Researcher: The target is a bacterial cyclic diguanosine monophosphate-binding protein: MDERRKFSRILFDTKARLFTESQVWETRILDLSLNGALVASPNDFSPEGNSLSLAFSLPESDVEVQMQTLIAHQKPGMIGLKCEHIDVESISHLRRMVELNLGDASLLNRELEHFIESHEKGD

The starting nanobody, numbered sequentially along its chain: QVQLQESGGGLVQAGDSLRLSCTTSGSTDNIALVGWFRQAPGEEREFGASILNGGSTNYADSVKGRFTISRDNAKNTVYLQMNSLKAEDTAVYYCAAVEVGIFLYNPEYHYWGQGTQVTVSS

Here is the predicted structure of the unmutated complex.
Amino acid sequence: MDERRKFSRILFDTKARLFTESQVWETRILDLSLNGALVASPNDFSPEGNSLSLAFSLPESDVEVQMQTLIAHQKPGMIGLKCEHIDVESISHLRRMVELNLGDASLLNRELEHFIESHEKGD
Amino acid sequence: QVQLQESGGGLVQAGDSLRLSCTTSGSTDNIALVGWFRQAPGEEREFGASILNGGSTNYADSVKGRFTISRDNAKNTVYLQMNSLKAEDTAVYYCAAVEVGIFLYNPEYHYWGQGTQVTVSS
Repeated sequence: MDERRKFSRILFDTKARLFTESQVWETRILDLSLNGALVASPNDFSPEGNSLSLAFSLPESDVEVQMQTLIAHQKPGMIGLKCEHIDVESISHLRRMVELNLGDASLLNRELEHFIESHEKGD
Repeated sequence: QVQLQESGGGLVQAGDSLRLSCTTSGSTDNIALVGWFRQAPGEEREFGASILNGGSTNYADSVKGRFTISRDNAKNTVYLQMNSLKAEDTAVYYCAAVEVGIFLYNPEYHYWGQGTQVTVSS
């Protein structure tokens, strides 16, 4: 099993929020990668558009990670979110979490560094 | 490498209850979500209900209030309790599972059982 599956298991079933300026839903993370997230369908999910923020706290931490996303797919029980933006602070928190939980995950850390370089504007 | 097996289908009368079981085996550590679907002859497959490992559930409007999905993680089994059955509930019922870590934001139900027939007579 590769490091990507190990990464996904750390955040699996983590409580999360989907929100806009006017709407908020509670959900759970099913899968996360550098390109987006899979979350459980919230109750009464009726977004006004496709743009959503996704926020969740890292395990055993007050640190919150936030992604700006687009709804890419809605499937029975699940929503696929494409990551449009994640700030450098959130990426750094994810990297620290990986280091603390997986130890030497150098391949995953390299993927995170590549993700930061390819997704940041005017870094 | 994940196998799903439905059981508990059969012939019942309208108004009866029936409980379906879906047992998962194989490499189940990465299964995030199990769902129940149904398909009547000549129709497309219809979502009924889904449940996460942590117990959170989601239901289609057509079954809400009559069907209850639940799980027993010690037995790797997901149940669909169907109450107040109607003739229109007649279908082949399938369980299906979503594996995480492969299809991050474009999910599919990747594993399917072979189905169990439920027939509701009047």

Modeller: All structures and binding changes here are predictions, not measurements.

Researcher: Take Ile102→Arg with Leu104→Ser, in CDR3. Ile102 grazes the target's Arg5 and Asp31, and Leu104 its Leu38.

Modeller: The pair is expected to enhance affinity and becomes the parent. Arg102 sits near the like-charged target Arg5, and Ser104 makes no steady contact, so the contacts don't explain the gain.

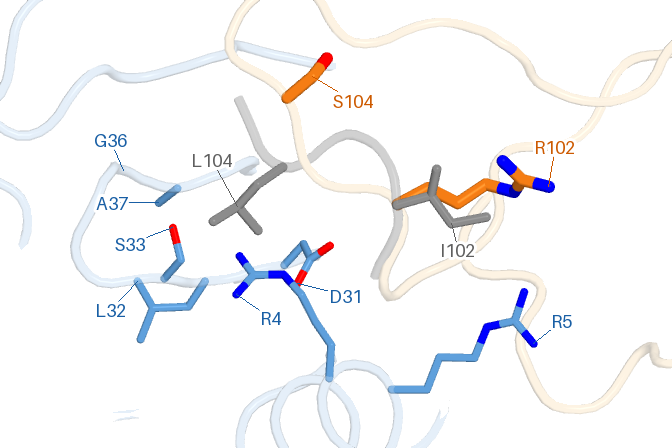
Ile102→Arg and Leu104→Ser near target Arg5 and Asp31, with old side chains gray, new ones orange and target residues blue. Throughout, dashed lines are the polar contacts of just the one model drawn; the discussion ignores those that don't recur across predictions.

Researcher: What about Asn30→Gln in CDR1 and Leu52→Asp in CDR2? Asn30 lies against target Arg5 and hydrogen-bonds to Arg9; Leu52 contacts target Arg28, Leu30 and Ala40.

Modeller: This mutant is predicted to be harmful. Gln30 hardly reaches either arginine. Asp52 forms a salt bridge with target Arg28 but approaches Asp13, where repulsion and lost hydrophobic packing may outweigh it.

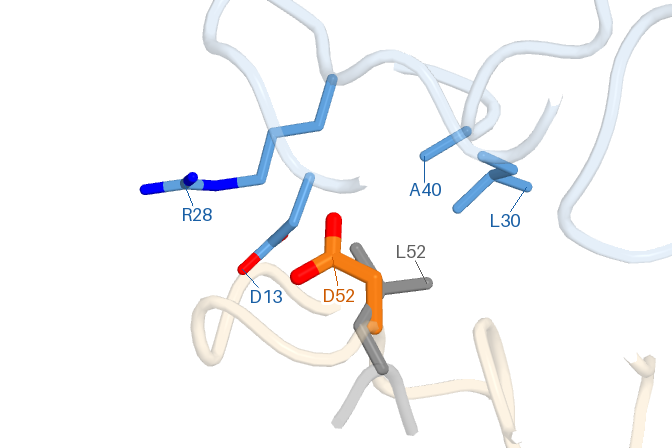
Leu52→Asp with target Asp13, Arg28, Leu30 and Ala40.

Researcher: And Ala32→Ser in CDR1 with Tyr105→Phe in CDR3? Ala32 rests on target Phe12. Tyr105 contacts target Asn35 and Lys82, hydrogen-bonding to Asn35's backbone.

Modeller: They are computed to be unfavorable. Ser32 still meets Phe12, while Phe105 adds packing on target Ala72 and Leu81 but loses the hydrogen bond. That loss, or a polar group against Phe12, could be responsible.

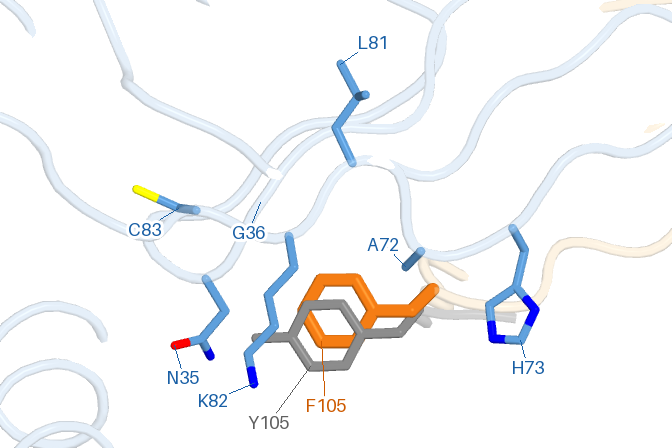
Tyr105→Phe with target Asn35, Ala72, Leu81 and Lys82.

Researcher: Suppose Ala32→Glu, again at target Phe12, accompanies Tyr109→Phe. Tyr109, in CDR3, touches target Pro76 and Met78 and hydrogen-bonds to Pro76's backbone.

Modeller: That is expected to reduce affinity. Phe109 keeps only Met78. Glu32 puts a charge against the hydrophobic target Phe12 and Leu30, probably a poor match, and binder Leu52 loses its packing.

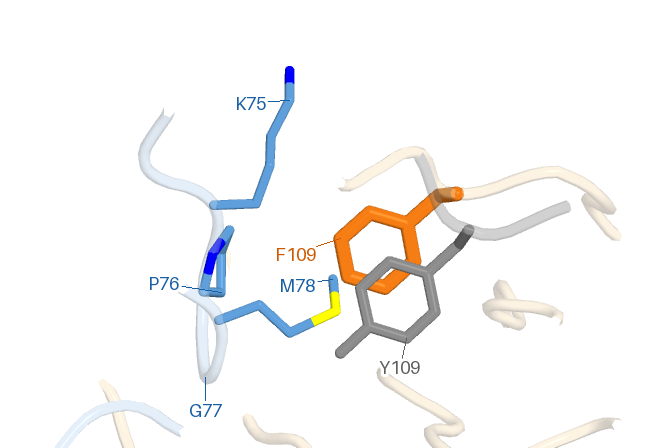
Tyr109→Phe with target Pro76 and Met78.

Researcher: How about Tyr105→Phe with Tyr109→Trp, replacing the tyrosines bonded to the backbone of target Asn35 and Pro76?

Modeller: The combination is predicted to be harmful. Phe105 stays packed without its hydrogen bond; Trp109 keeps its bond and the Met78 contact but no longer packs on Pro76. Either loss might matter in this parent.

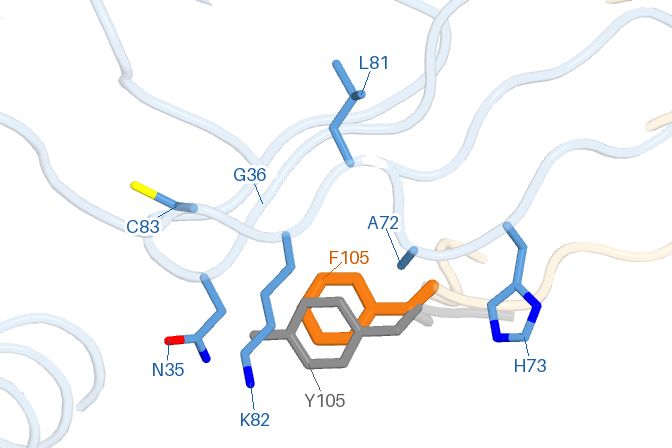
Tyr105→Phe with target Asn35, Gly36, Leu81 and Lys82.

Researcher: Consider Gly101→Leu and Tyr105→His. Gly101, in CDR3, makes a backbone hydrogen bond to target Asp31, and Tyr105 sits against Asn35 and Lys82.

Modeller: The mutant is computed to be unfavorable. Leu101 contacts target Arg5, Ser8 and Arg9, and His105 contacts Asn35 through Ala37 and Leu81. Both original hydrogen bonds disappear, as does binder Glu99's salt bridge to Arg5, suggesting a displaced loop.

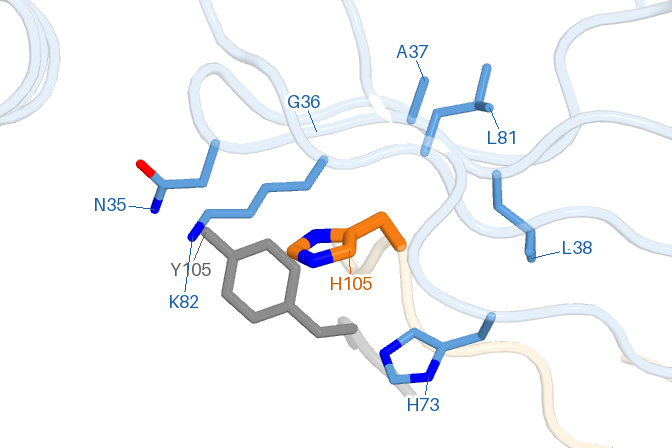
Tyr105→His near target Asn35, Gly36 and Leu81, with the old binder overlaid on the new pose.

Researcher: What of Gly101→Ser, at the target Asp31 contact, with Tyr109→Leu, at Pro76 and Met78?

Modeller: They are expected to reduce affinity sharply. No reliable binding arrangement emerges, so explanations are tentative: the loop may need glycine's flexibility, and leucine's side chain cannot hydrogen-bond to Pro76.

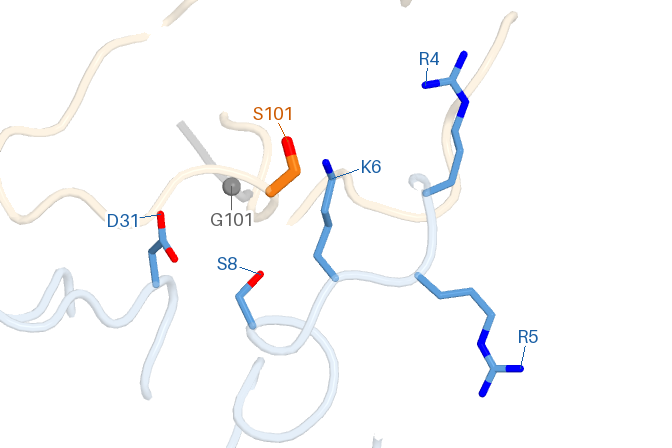
Gly101→Ser with target Arg4, Arg5, Ser8 and Asp31.

Researcher: And Tyr105→Lys with Pro107→Phe? Tyr105 contacts target Asn35 and Lys82; Pro107, also in CDR3, nestles against Leu38, Lys75 and Met78.

Modeller: This pair is predicted to be very harmful, and the nanobody cannot be placed with confidence. Lysine might repel target Lys82, or phenylalanine might overfill proline's niche and loosen the loop.

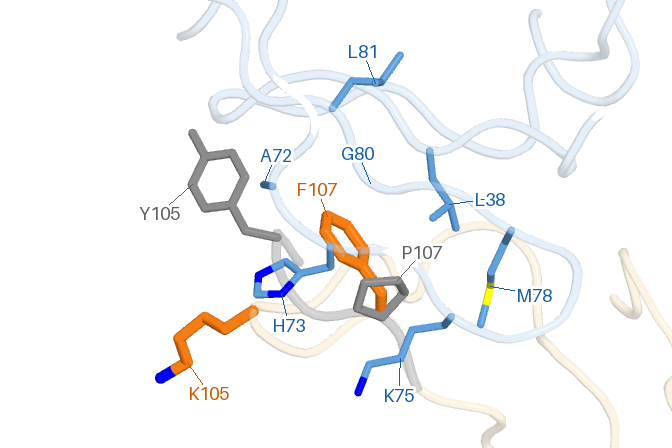
Pro107→Phe and Tyr105→Lys with target Leu38, Lys75, Met78 and Leu81.

Researcher: Take Phe103→Val and Glu108→Ile, in CDR3. Phe103 covers target Asp31, Ser33 and Asn35 through Ala37, with a backbone hydrogen bond to Asp31. Glu108 forms a salt bridge with target Lys75.

Modeller: These changes are computed to be unfavorable. Val103 only brushes target Arg4 and Ser33, and Ile108 skims Met78. Valine seems too small to replace the ring, though the lost salt bridge may contribute.

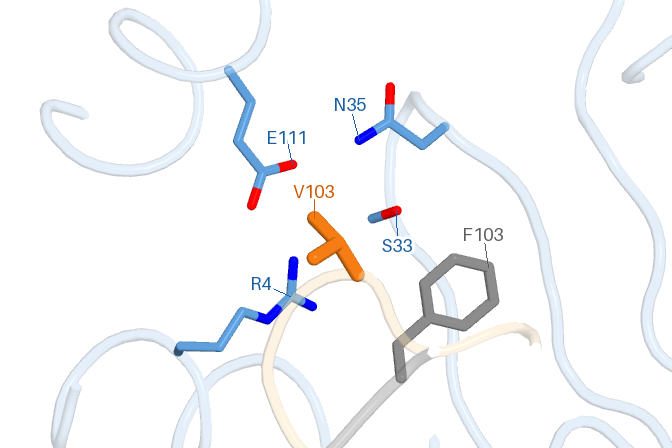
Phe103→Val near target Arg4 and Ser33, with the old binder overlaid on the new pose.

Researcher: What about Tyr105→Gly with Asn106→His? Tyr105 lies on target Asn35 and Lys82, while its neighbor Asn106 hydrogen-bonds to target His73 and Lys75.

Modeller: They are predicted to be harmless but no help, so the parent stays. Gly105 scarcely touches His73, and His106 rests on it without either bond. New backbone bonds from binder Gly101 and Phe103 to target Arg4 may compensate. The tyrosine appears dispensable here.

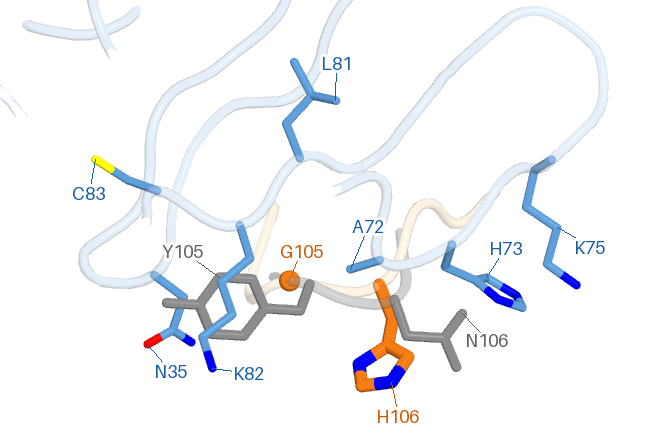
Tyr105→Gly and Asn106→His with target Asn35, His73, Lys75 and Lys82.

Researcher: And Thr57→Asn in CDR2 with Val100→Leu in CDR3? Thr57 grazes target Asn43, and Val100 contacts target Phe12.

Modeller: This mutant is expected to enhance affinity and becomes the parent. Asn57 makes a backbone hydrogen bond to Asn43. Leu100 keeps Phe12, reaches target Ser8 and Arg9, and bonds through its backbone to Arg5. Binder Asp29 and Gly54 gain backbone bonds to target Arg9 and Asp13, although Gly101 loses its own. Leucine's longer reach plausibly helps, but neither change appears alone.

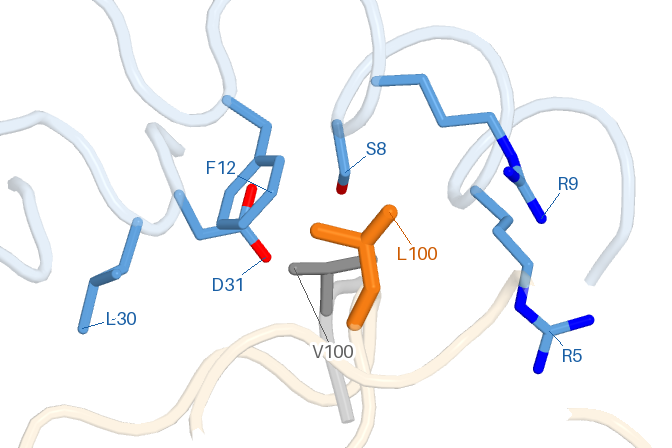
Val100→Leu with target Arg5, Ser8, Arg9 and Phe12.

Researcher: How do Tyr105→Phe and Tyr109→Trp fare in this parent? The tyrosines still bond to target Asn35 and Pro76, and Tyr105 also contacts Gly36, Ala72, Leu81 and Lys82.

Modeller: Now they are computed to be neutral, and the parent is retained. Phe105 keeps all that packing without the hydrogen bond; Trp109 keeps its bond but loses packing on Pro76. The parent's added contacts may cushion losses that mattered earlier.

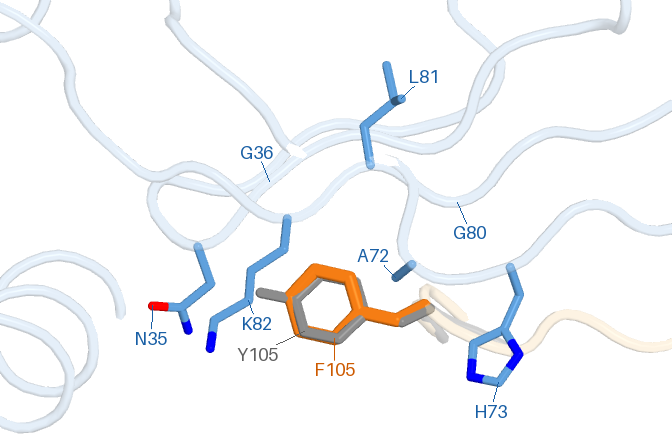
Tyr105→Phe with target Asn35, Gly36, Ala72, Leu81 and Lys82.

Researcher: Consider Leu33→Asn in CDR1 with Gly101→Thr. Leu33 leans on target Met78, and Gly101 now only brushes target Arg4, Ser8 and Asp31.

Modeller: A large reduction in affinity is expected, with no trustworthy model of the complex. Asparagine may suit the hydrophobic Met78 poorly, or threonine may strain a loop that favors glycine.

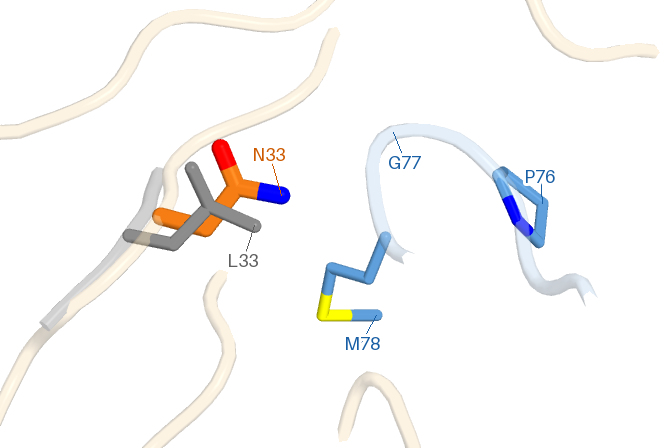
Leu33→Asn with target Pro76, Gly77 and Met78.

Researcher: What about Asp29→Asn and Ala32→Phe, in CDR1? Asp29's backbone bonds to target Arg9, and Ala32 rests on target Phe12.

Modeller: They are predicted to be very harmful. Phe32 still touches Phe12, but Asn29 hardly meets Arg9. Binder Asn30, Gly54 and Tyr59 lose hydrogen bonds to target Arg9, Asp13 and Asn43. The bulky ring may shift the nanobody, and removing a negative charge near arginine could also hurt.

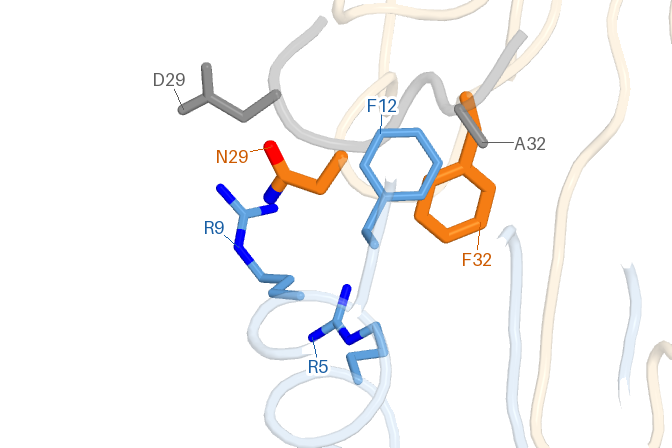
Ala32→Phe and Asp29→Asn with target Arg5, Arg9 and Phe12.

Researcher: And Asn58→Met with Asn106→Thr? Asn58, in CDR2, hydrogen-bonds to target Asn43 and the backbone of Ser41 and Pro42. Asn106 touches target His73 and bonds to Lys75.

Modeller: The pair is computed to be unfavorable. Met58 and Thr106 touch Ser41 and His73 respectively, without those bonds. Methionine lacks the amide that probably suits this polar loop, though either change could contribute.

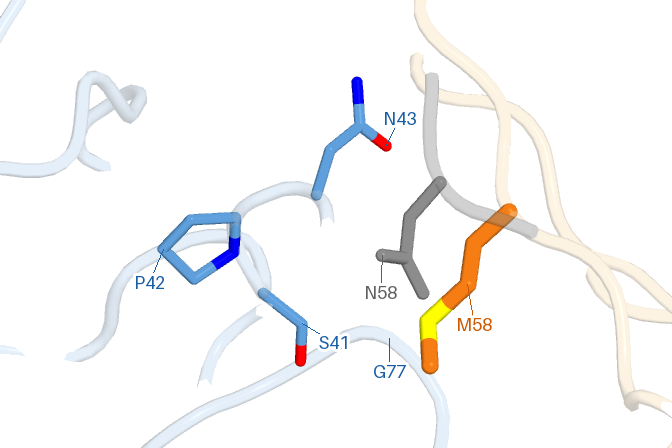
Asn58→Met with target Ser41, Pro42 and Asn43.

Researcher: Which design is best overall?

Modeller: The one carrying Ile102→Arg, Leu104→Ser, Thr57→Asn and Val100→Leu. It is expected to enhance affinity greatly over the start, with moderate confidence in the modelled interface. Its sequence: QVQLQESGGGLVQAGDSLRLSCTTSGSTDNIALVGWFRQAPGEEREFGASILNGGSNNYADSVKGRFTISRDNAKNTVYLQMNSLKAEDTAVYYCAAVELGRFSYNPEYHYWGQGTQVTVSS

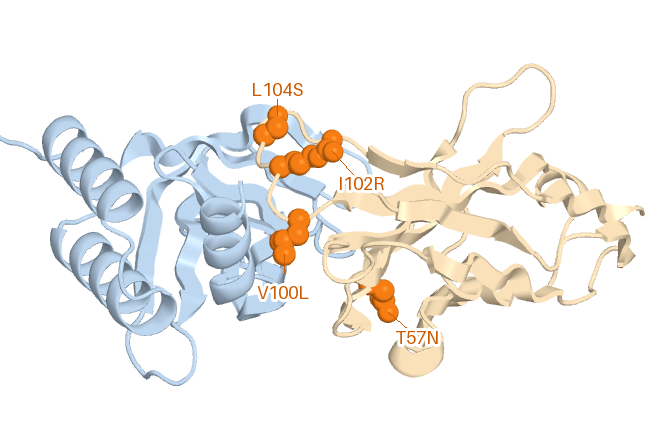
The final complex, with target pale blue, binder pale orange and changed side chains as orange spheres.

Researcher: What does this target want from a binder?

Modeller: Changes come in pairs, so individual preferences are inferred. The predictions favor hydrophobic contacts from binder Leu100 and a small Ala32 at target Phe12, Leu52 at Leu30, and Phe103's ring across Asp31 to Leu38. Binder Leu33, Pro107 and an aromatic hydrogen-bond donor at 109 cover the target's Pro76–Met78 patch.

They favor polar partners elsewhere: binder Asp29, Asn30 and Glu99 at target Arg5 and Arg9, and Asn57 and Asn58 along Ser41 to Asn43. Binder positions 105 and 106 tolerate some replacements, depending on context. The predictions argue against replacing Gly101, adding bulk or polarity at 32, putting an acid at 52, shrinking Phe103 or enlarging Pro107.